A nanobody against a selenoprotein W-related protein

The target is a selenoprotein W-related protein from Alicyclobacillus, or possibly one domain of it: MADGVSLRIEYCTSCGFLSVAMRVAEELLNRYRSGIAKLVFVPHFGDGSFDVYLDDECIFSKHEQGRFPERMEICEILEPYIRLI

The starting nanobody, numbered sequentially along its chain, is: QVQLQESGGGLVQAGGSLRLSCAASGSISSFNVIGWYRQAPGKQRELVAAILRRGKTSYANSVKGRFTISRDNAANTVYLQMNSLKPEDTAVYYCNVLSYSSSRGRQNYWGQGTQVTVSS

Predicted complex (target, then binder):
């Protein structure tokens, strides 16, 4: 029932975006612990992508926002949503 | 900077409906998450509904099936449709938006609130 959320981070590994993906993952796992059922990393090549998904819905896209997530931004986007489920 | 103004509250009989509006002074398409909260007298403010940038929604158990949050980016407005209202829904309702930008960082905005009173 309250099995936690599924998150996915898709990132351009050839672009050097792994460190940002790991920072975002650490923030999420530290804050929500067992509230995250799984966290999936999907490396991309050559496309400049950095996207975060909640249950297959994109909640942050570098292409749309023109930037990487700020520190704790993904957590704060999710907080009202996670609090209600 | 960003100002939020709630409206649409009032006195309604149990079983009735109200639609709350939250008008923003800036574009809401840039907001990452928007929420409706409520606070009854003597109680802590509680989250009622949230909507994410791409439209994913969540609701407190006490309002599921009765309340619907939505956003109209062209009108810079967020709505809360409240159906089948109960006396326990009586509260001041607030909208909250979270905004990020490279120049200003994180900004968290609250409206002034609108009173909803549900009589039996």
């Amino acid at each position: 029932m309250a099995d936690g959320v599924s998150l996915r981070i898709e990132y351009c590994t050839s672009c050097g975006f792994l460190s940002v993906a790991m920072r975002v993952a650490e923030e999420l796992l530290n804050r929500y612990r067992s509230g995250i059922a799984k966290l999936v990393f999907v490396p991309h090549f050559g496309d400049g992508s950095f996207d975060v998904y909640l249950d297959d819905e994109c909640i942050f896209s570098k292409h749309e926002q023109g930037r990487f997530p700020e520190r704790m931004e993904i957590c704060e986007i999710l907080e009202p949503y996670i609090r209600l489920i | 900077q960003v100002q939020l103004q709630e409206s649409g509250g009032g006195l309604v009989q149990a079983g009735g409906s109200l639609r709350l509006s939250c008008a923003a002074s800036g574009s809401i398409s840039s907001f990452n998450v928007i929420g409706w909260y409520r606070q009854a007298p003597g109680k802590q403010r509680e989250l009622v509904a949230a909507i994410l940038r791409r439209g994913k929604t969540s609701y407190a158990n006490s309002v599921k099936g009765r309340f619907t949050i939505s956003r109209d980016n062209a009108a810079n407005t967020v709505y809360l449709q409240m159906n089948s209202l109960k006396p326990e829904d009586t509260a001041v309702y607030y909208c909250n938006v979270l905004s990020y930008s490279s120049s200003r960082g994180r900004q968290n905005y609250w409206g002034q609130g609108t009173q909803v009173t549900v009589s039996s």

All structures and binding effects described here come from computation rather than measurement.

The first design changes the nanobody's Leu52 to Gly in CDR2 and Ser101 to Ile in CDR3. Leu52 rests against target Ile77, while Ser101 only grazes target Glu70. The pair is predicted to destabilize the complex greatly, and no reliable binding arrangement emerges. Removing the hydrophobic leucine side chain is a plausible cause, though the substitutions are not separated.

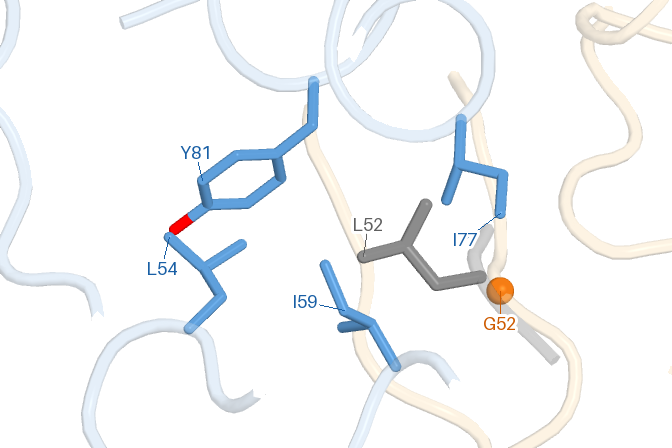
Leu52 to Gly, overlaid on the earlier pose near target Ile77 and Tyr81, with the old side chain gray, the new orange and target residues blue. Dashes in these pictures mark polar contacts in a single prediction; the discussion ignores those that don't recur across predictions.

The next design combines Ser58 to Ala in CDR2 with Tyr100 to Phe, Ser102 to Thr and Arg104 to Ser in CDR3. Ser58 lies against target Tyr81 and Leu84, Tyr100 against target Glu70 and Glu73. Ser102 brushes Glu70, and Arg104 has no lasting partner. Together they are predicted to stabilize the complex, and this becomes the working design. Ala58 keeps its neighbors, while Phe100 adds packing on target Glu76 and a backbone hydrogen bond to target Arg67. Shedding two hydroxyls may favor nonpolar contact, but no single substitution can be credited.

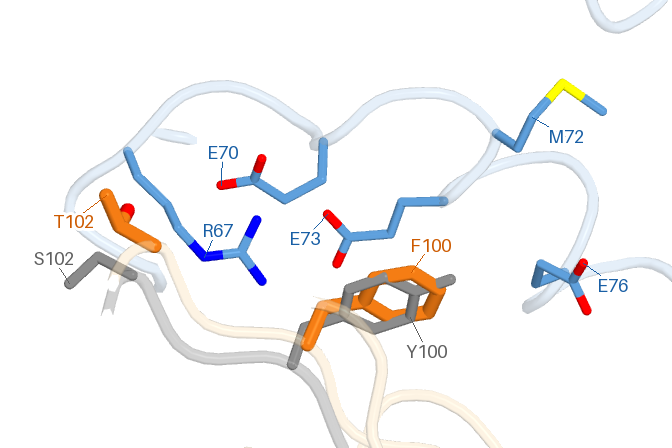
Tyr100 to Phe and Ser102 to Thr beside target Arg67, Glu70, Glu73 and Glu76.

Thr102, in light contact with target Arg67 and Glu70, is then changed to Asp. Predicted stability is essentially unchanged, and threonine stays. The aspartate places a negative charge near Glu70, but solvent may soften the repulsion at this loosely engaged position.

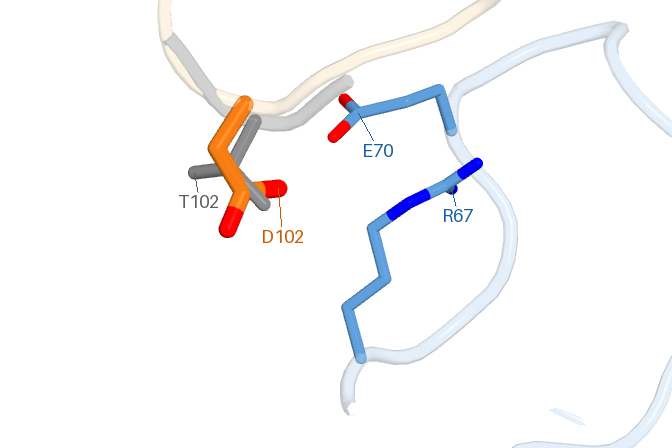
Thr102 to Asp near target Arg67 and Glu70.

Another design pairs Gly55 to Ala with Tyr59 to Trp in CDR2. Gly55 makes a backbone hydrogen bond to target Glu57, and Tyr59 skims target Leu84. A large destabilization is predicted. Ala55 loses the hydrogen bond, while Trp59 remains peripheral. Glycine allows backbone angles that alanine disfavors, so the loop may be distorted, although the bulky tryptophan could also contribute.

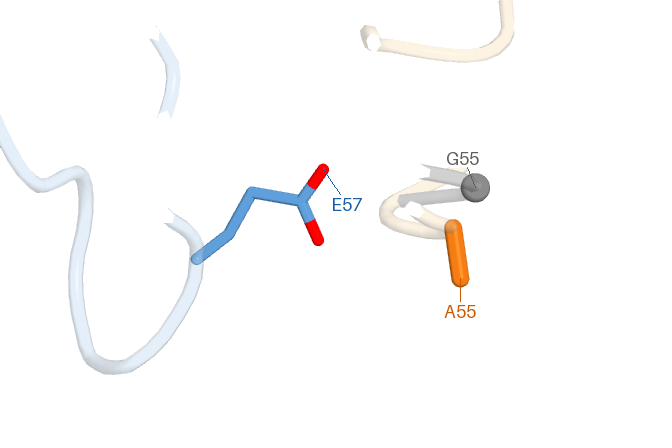
Gly55 to Ala beside target Glu57.

In CDR3, Ser101 to Thr is tried with Arg106 to Lys. The serine lightly touches target Arg67 and Glu70, and the arginine forms a salt bridge with target Glu76. The complex is predicted to be about as stable as before, and neither is adopted. Lys106 preserves the bridge, suggesting that either positive side chain serves.

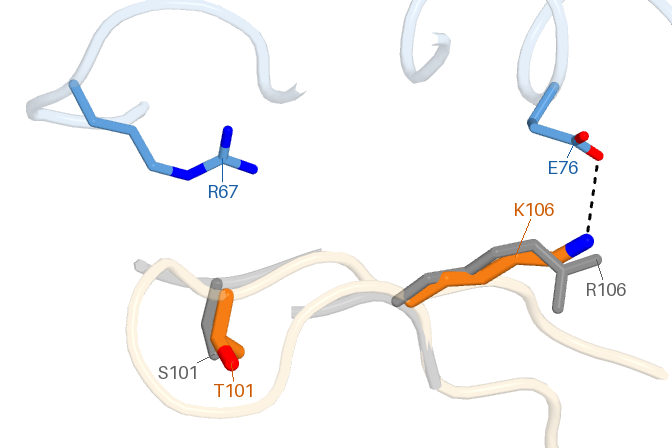
Arg106 to Lys and Ser101 to Thr with target Glu76 and Arg67.

Val33 to Thr in CDR1 comes with Ser101 to Leu. Val33 sits on target Ile77 and Pro80, whereas Ser101 is at the edge of the interface. The prediction shows no appreciable change, so the working design stands. Thr33, similar in shape to valine, keeps both contacts and hydrogen-bonds to the Ile77 backbone, perhaps offsetting the cost of burying a hydroxyl. Leu101 finds no steady partner.

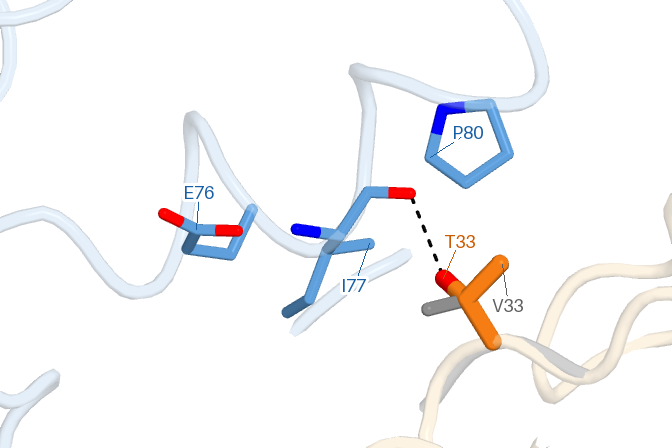
Val33 to Thr against target Glu76, Ile77 and Pro80.

A further design changes Arg54 to Asn and Lys56 to Gly in CDR2. Arg54 packs against target Glu57 and Cys58 and pairs with target Glu64. Lys56 lies along target Leu54, Glu57 and Tyr81 and pairs with target Asp55. Both make backbone hydrogen bonds to Glu57. These substitutions are predicted to destabilize the complex severely, leaving its geometry uncertain. The likely reason is the loss of two long, positive side chains from an acidic patch.

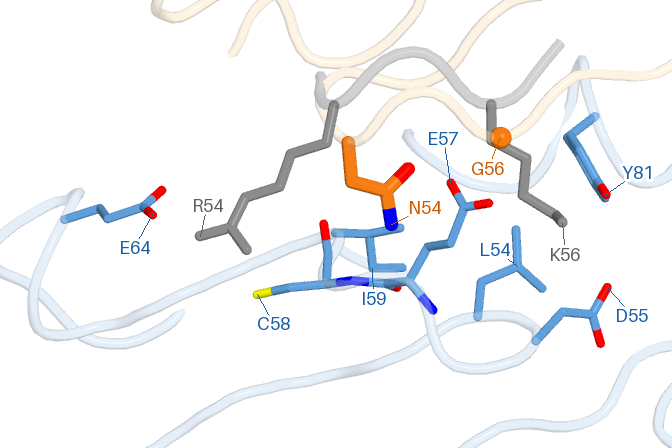
Arg54 to Asn and Lys56 to Gly near target Asp55, Glu57, Glu64 and Tyr81.

Lys56 to Asn alters just one of those residues, the partner of target Asp55. It is predicted to destabilize the complex. Asn56 still meets target Glu57 and Tyr81, but the salt bridge, the backbone hydrogen bond and the contact with target Leu54 disappear. Lysine's reach and charge both appear useful.

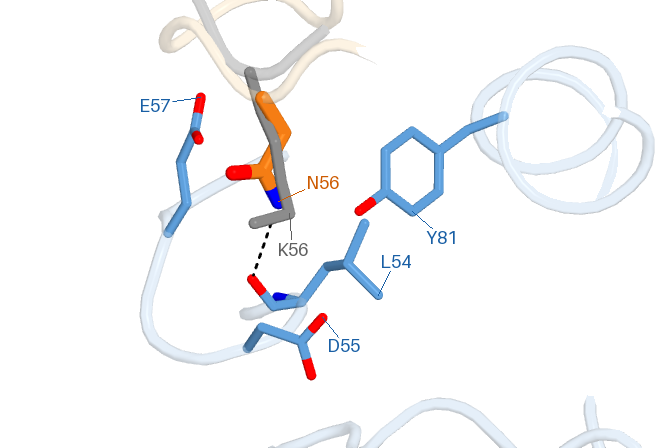
Lys56 to Asn among target Leu54, Asp55, Glu57 and Tyr81.

Tyr59 to Ser removes a ring that only brushes target Leu84. The predicted effect is neutral, and tyrosine remains for now. Serine makes the same faint contact, so the ring seems to contribute little.

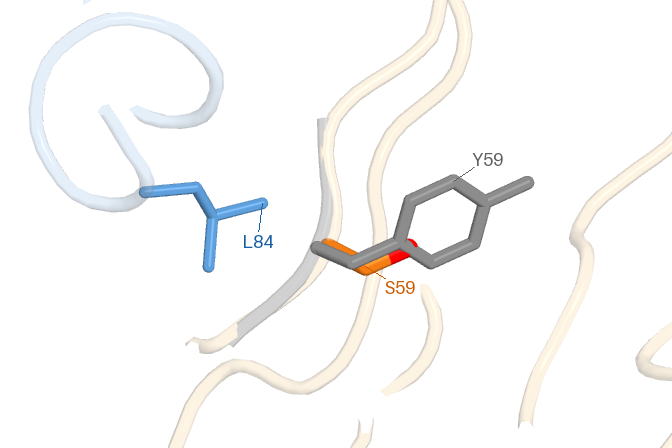
Tyr59 to Ser near target Leu84.

Leu98 to Phe enlarges a CDR3 residue lying on target Glu76. This substitution is predicted to stabilize the complex and enters the working design. The ring reaches target Ile77 as well, probably covering more nonpolar helix surface. Elsewhere, the nanobody's Thr102 gains a backbone hydrogen bond to target Glu70, and its Arg53 loses a hydrogen bond to target Gln65.

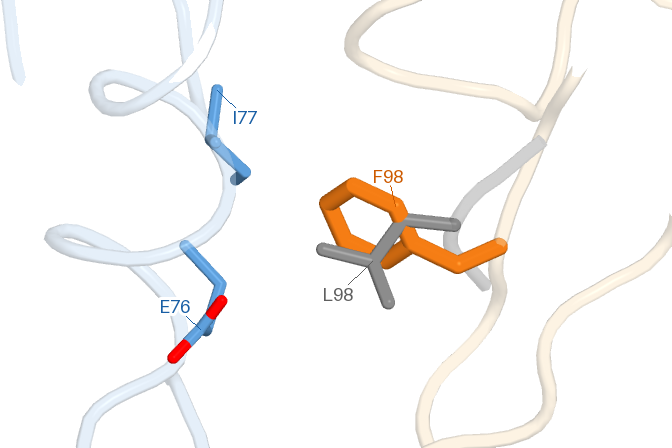
Leu98 to Phe against target Glu76 and Ile77.

Val33 to Ile, Leu52 to Ser, Arg54 to Lys and Ser101 to Gly are then made together. Val33 contacts target Ile77 and Pro80, Leu52 now leans on target Tyr81, Arg54 engages target Glu57 and Glu64, and Ser101 grazes target Glu70. Predicted stability falls steeply, with no dependable pose. Shrinking Leu52 is again a suspect, but any of the others may share responsibility.

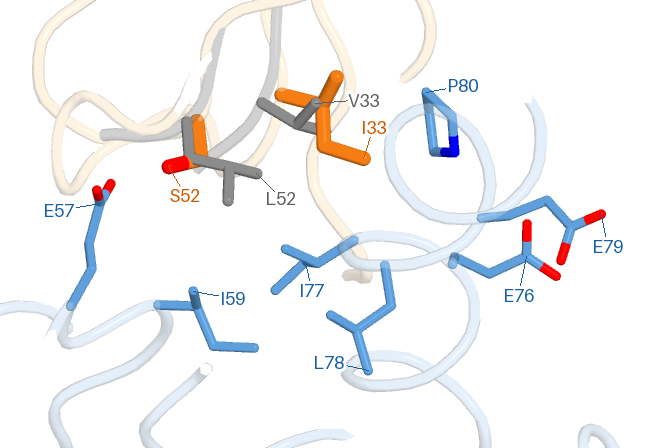
Val33 to Ile and Leu52 to Ser, overlaid on the earlier pose near target Ile59, Ile77 and Pro80.

Tyr59 to Ser returns, accompanied by Asn108 to Asp in CDR3. Tyr59 still skims target Leu84, and Asn108 has no persistent target contact. The combination is predicted to stabilize the complex and becomes the working design. Neither residue gains a contact, so the improvement is unexplained. Ser59 alone was neutral in an earlier background, which hints at a role for Asp108 without establishing one.

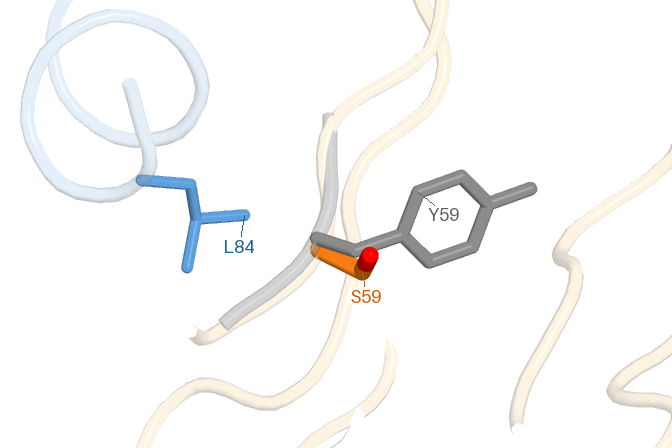
Tyr59 to Ser alongside target Leu84.

The following design carries Arg53 to Met, Lys56 to Tyr, Thr57 to Ile and Phe98 to Glu. Arg53 and Lys56 form salt bridges with target Glu64 and Asp55, respectively. Thr57 brushes target Tyr81, and Phe98 covers target Glu76 and Ile77. The set is predicted to destabilize the complex greatly, and no credible pose is found. Removing two positive charges and putting a negative one beside Glu76 probably all conflict with this acidic surface.

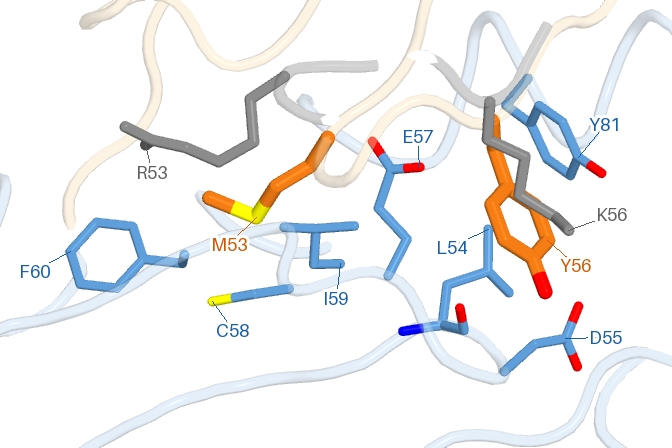
Lys56 to Tyr and Arg53 to Met, overlaid on the earlier pose near target Asp55, Glu57 and Tyr81.

Next come Ser30 to Thr in CDR1, Lys56 to Glu, Ala58 to Ser and Thr102 to Ser. Ser30 makes a backbone hydrogen bond to target Gln65, Lys56 pairs with target Asp55, Ala58 sits on target Tyr81 and Leu84, and Thr102 hydrogen-bonds to target Glu70. The predicted result is a much less stable complex. All four positions are left with faint contacts or none. Charge reversal at 56 is a likely contributor, given the cost of asparagine there, but it is not isolated.

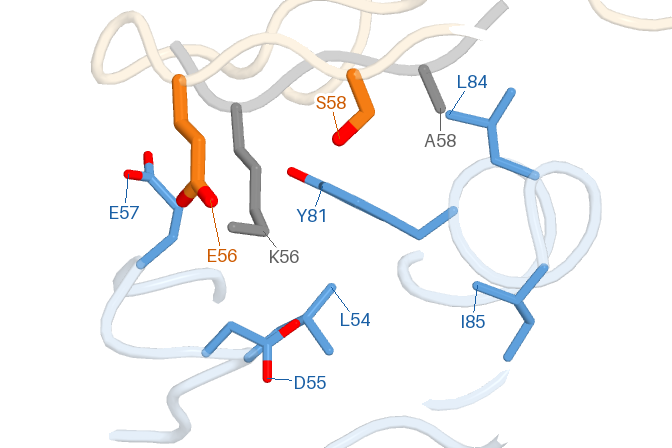
Lys56 to Glu and Ala58 to Ser near target Asp55, Glu57, Tyr81 and Leu84.

Leu52 to His replaces the side chain resting on target Tyr81. This single substitution is predicted to destabilize the complex sharply. Histidine packs on target Ile59 and hydrogen-bonds to its backbone, and other new contacts appear. However, the nanobody's Ser30 and Arg54 lose their backbone hydrogen bonds, and its Leu47 leaves target Arg83. A polar ring seems to shift the whole interface, and the new bonds do not compensate.

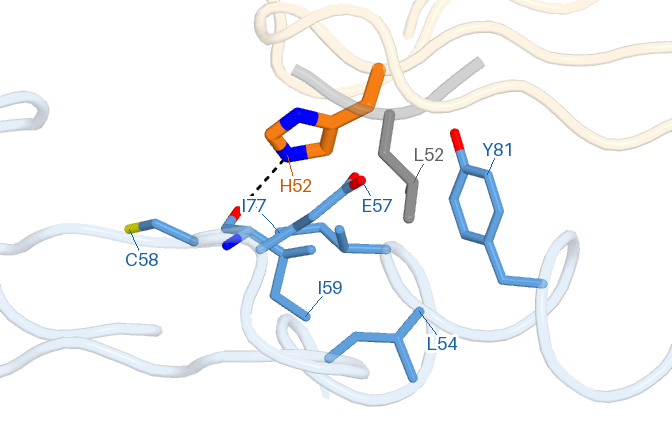
Leu52 to His among target Ile59, Ile77 and Tyr81.

Ser30 to Arg changes a residue whose backbone bonds to target Gln65. Little difference in stability is predicted, and serine is kept. Arg30 retains that bond, which needs no particular side chain, although the nanobody's Lys56 loses its backbone bond to target Glu57.

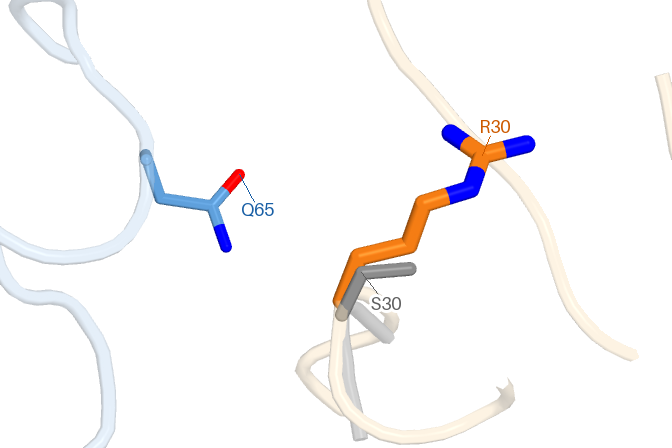
Ser30 to Arg beside target Gln65.

Phe98 to Leu and Phe100 to Tyr restore two starting residues. Phe98 packs against target Glu76 and Ile77, and Phe100 against target Glu70, Glu73 and Glu76. The reversal is predicted to destabilize the complex greatly. Leu98 no longer reaches Ile77, consistent with the earlier gain from phenylalanine. Tyr100 keeps the same partners, so contacts do not explain any cost of its hydroxyl.

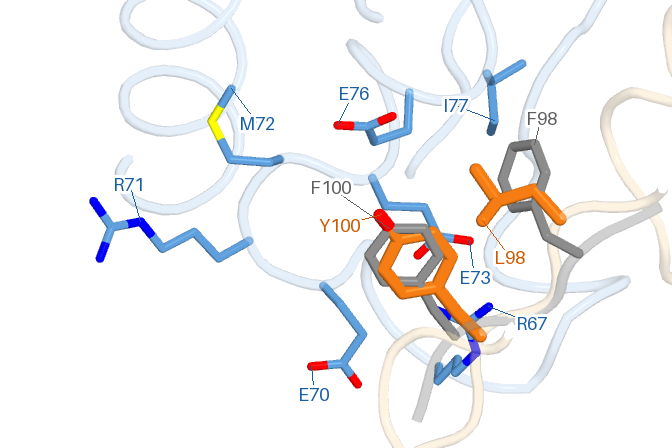
Phe100 to Tyr and Phe98 to Leu near target Glu70, Glu73, Glu76 and Ile77.

Phe98 to Tyr adds a hydroxyl to the ring covering target Glu76 and Ile77. The complex is predicted to be destabilized. Tyr98 hydrogen-bonds to the Glu76 backbone but gives up Ile77, suggesting that the nonpolar contact is worth more than the polar one.

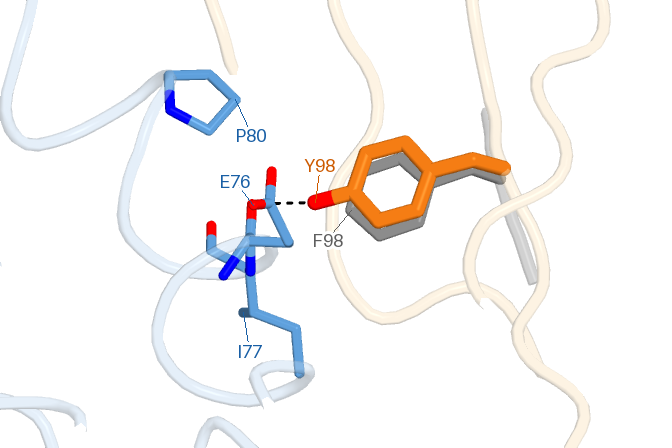
Phe98 to Tyr near target Glu76, Ile77 and Pro80.

The best design overall carries Ser58 to Ala, Tyr59 to Ser, Leu98 to Phe, Tyr100 to Phe, Ser102 to Thr, Arg104 to Ser and Asn108 to Asp. It is predicted to form a far more stable complex than the starting nanobody, with a confidently modelled interface.

Its sequence is: QVQLQESGGGLVQAGGSLRLSCAASGSISSFNVIGWYRQAPGKQRELVAAILRRGKTASANSVKGRFTISRDNAANTVYLQMNSLKPEDTAVYYCNVFSFSTSSGRQDYWGQGTQVTVSS

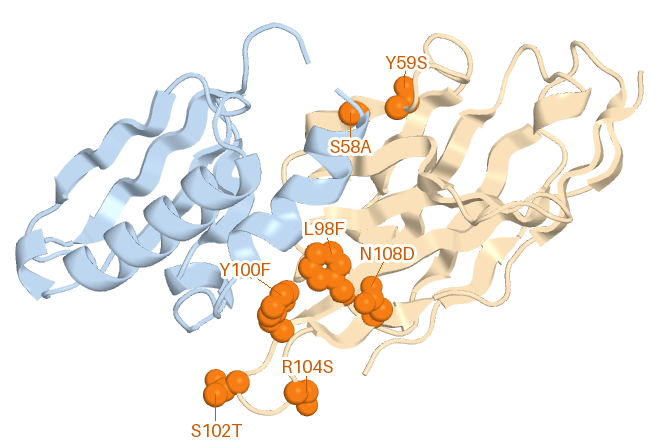
The final complex, with the target pale blue, the nanobody pale orange and the substituted side chains as orange spheres.

The predictions favor a binder that covers the target's Ile77, Pro80, Tyr81 and Leu84 with nonpolar side chains, here Val33, framework Leu47, Ala50, Leu52, Ala58 and Phe98. Leucine at 52 and phenylalanine at 98 have the most direct support, although threonine is tolerated at 33. In CDR3, Phe100 lies across target Glu70, Glu73 and Glu76, while Thr102 hydrogen-bonds to Glu70.

Around this core, the predictions favor positive partners for acidic residues: Arg53 for target Glu64, Lys56 for target Asp55, and arginine or lysine at 106 for target Glu76. The CDR2 backbone from Arg54 through Gly55 to Lys56 holds target Glu57 and appears best left intact. Nanobody positions 30, 59 and 101 allow some variety. The changes to avoid are small or polar residues at 52, loss of the long positive side chain at 56, and hydrogen bonds gained at the expense of nonpolar packing.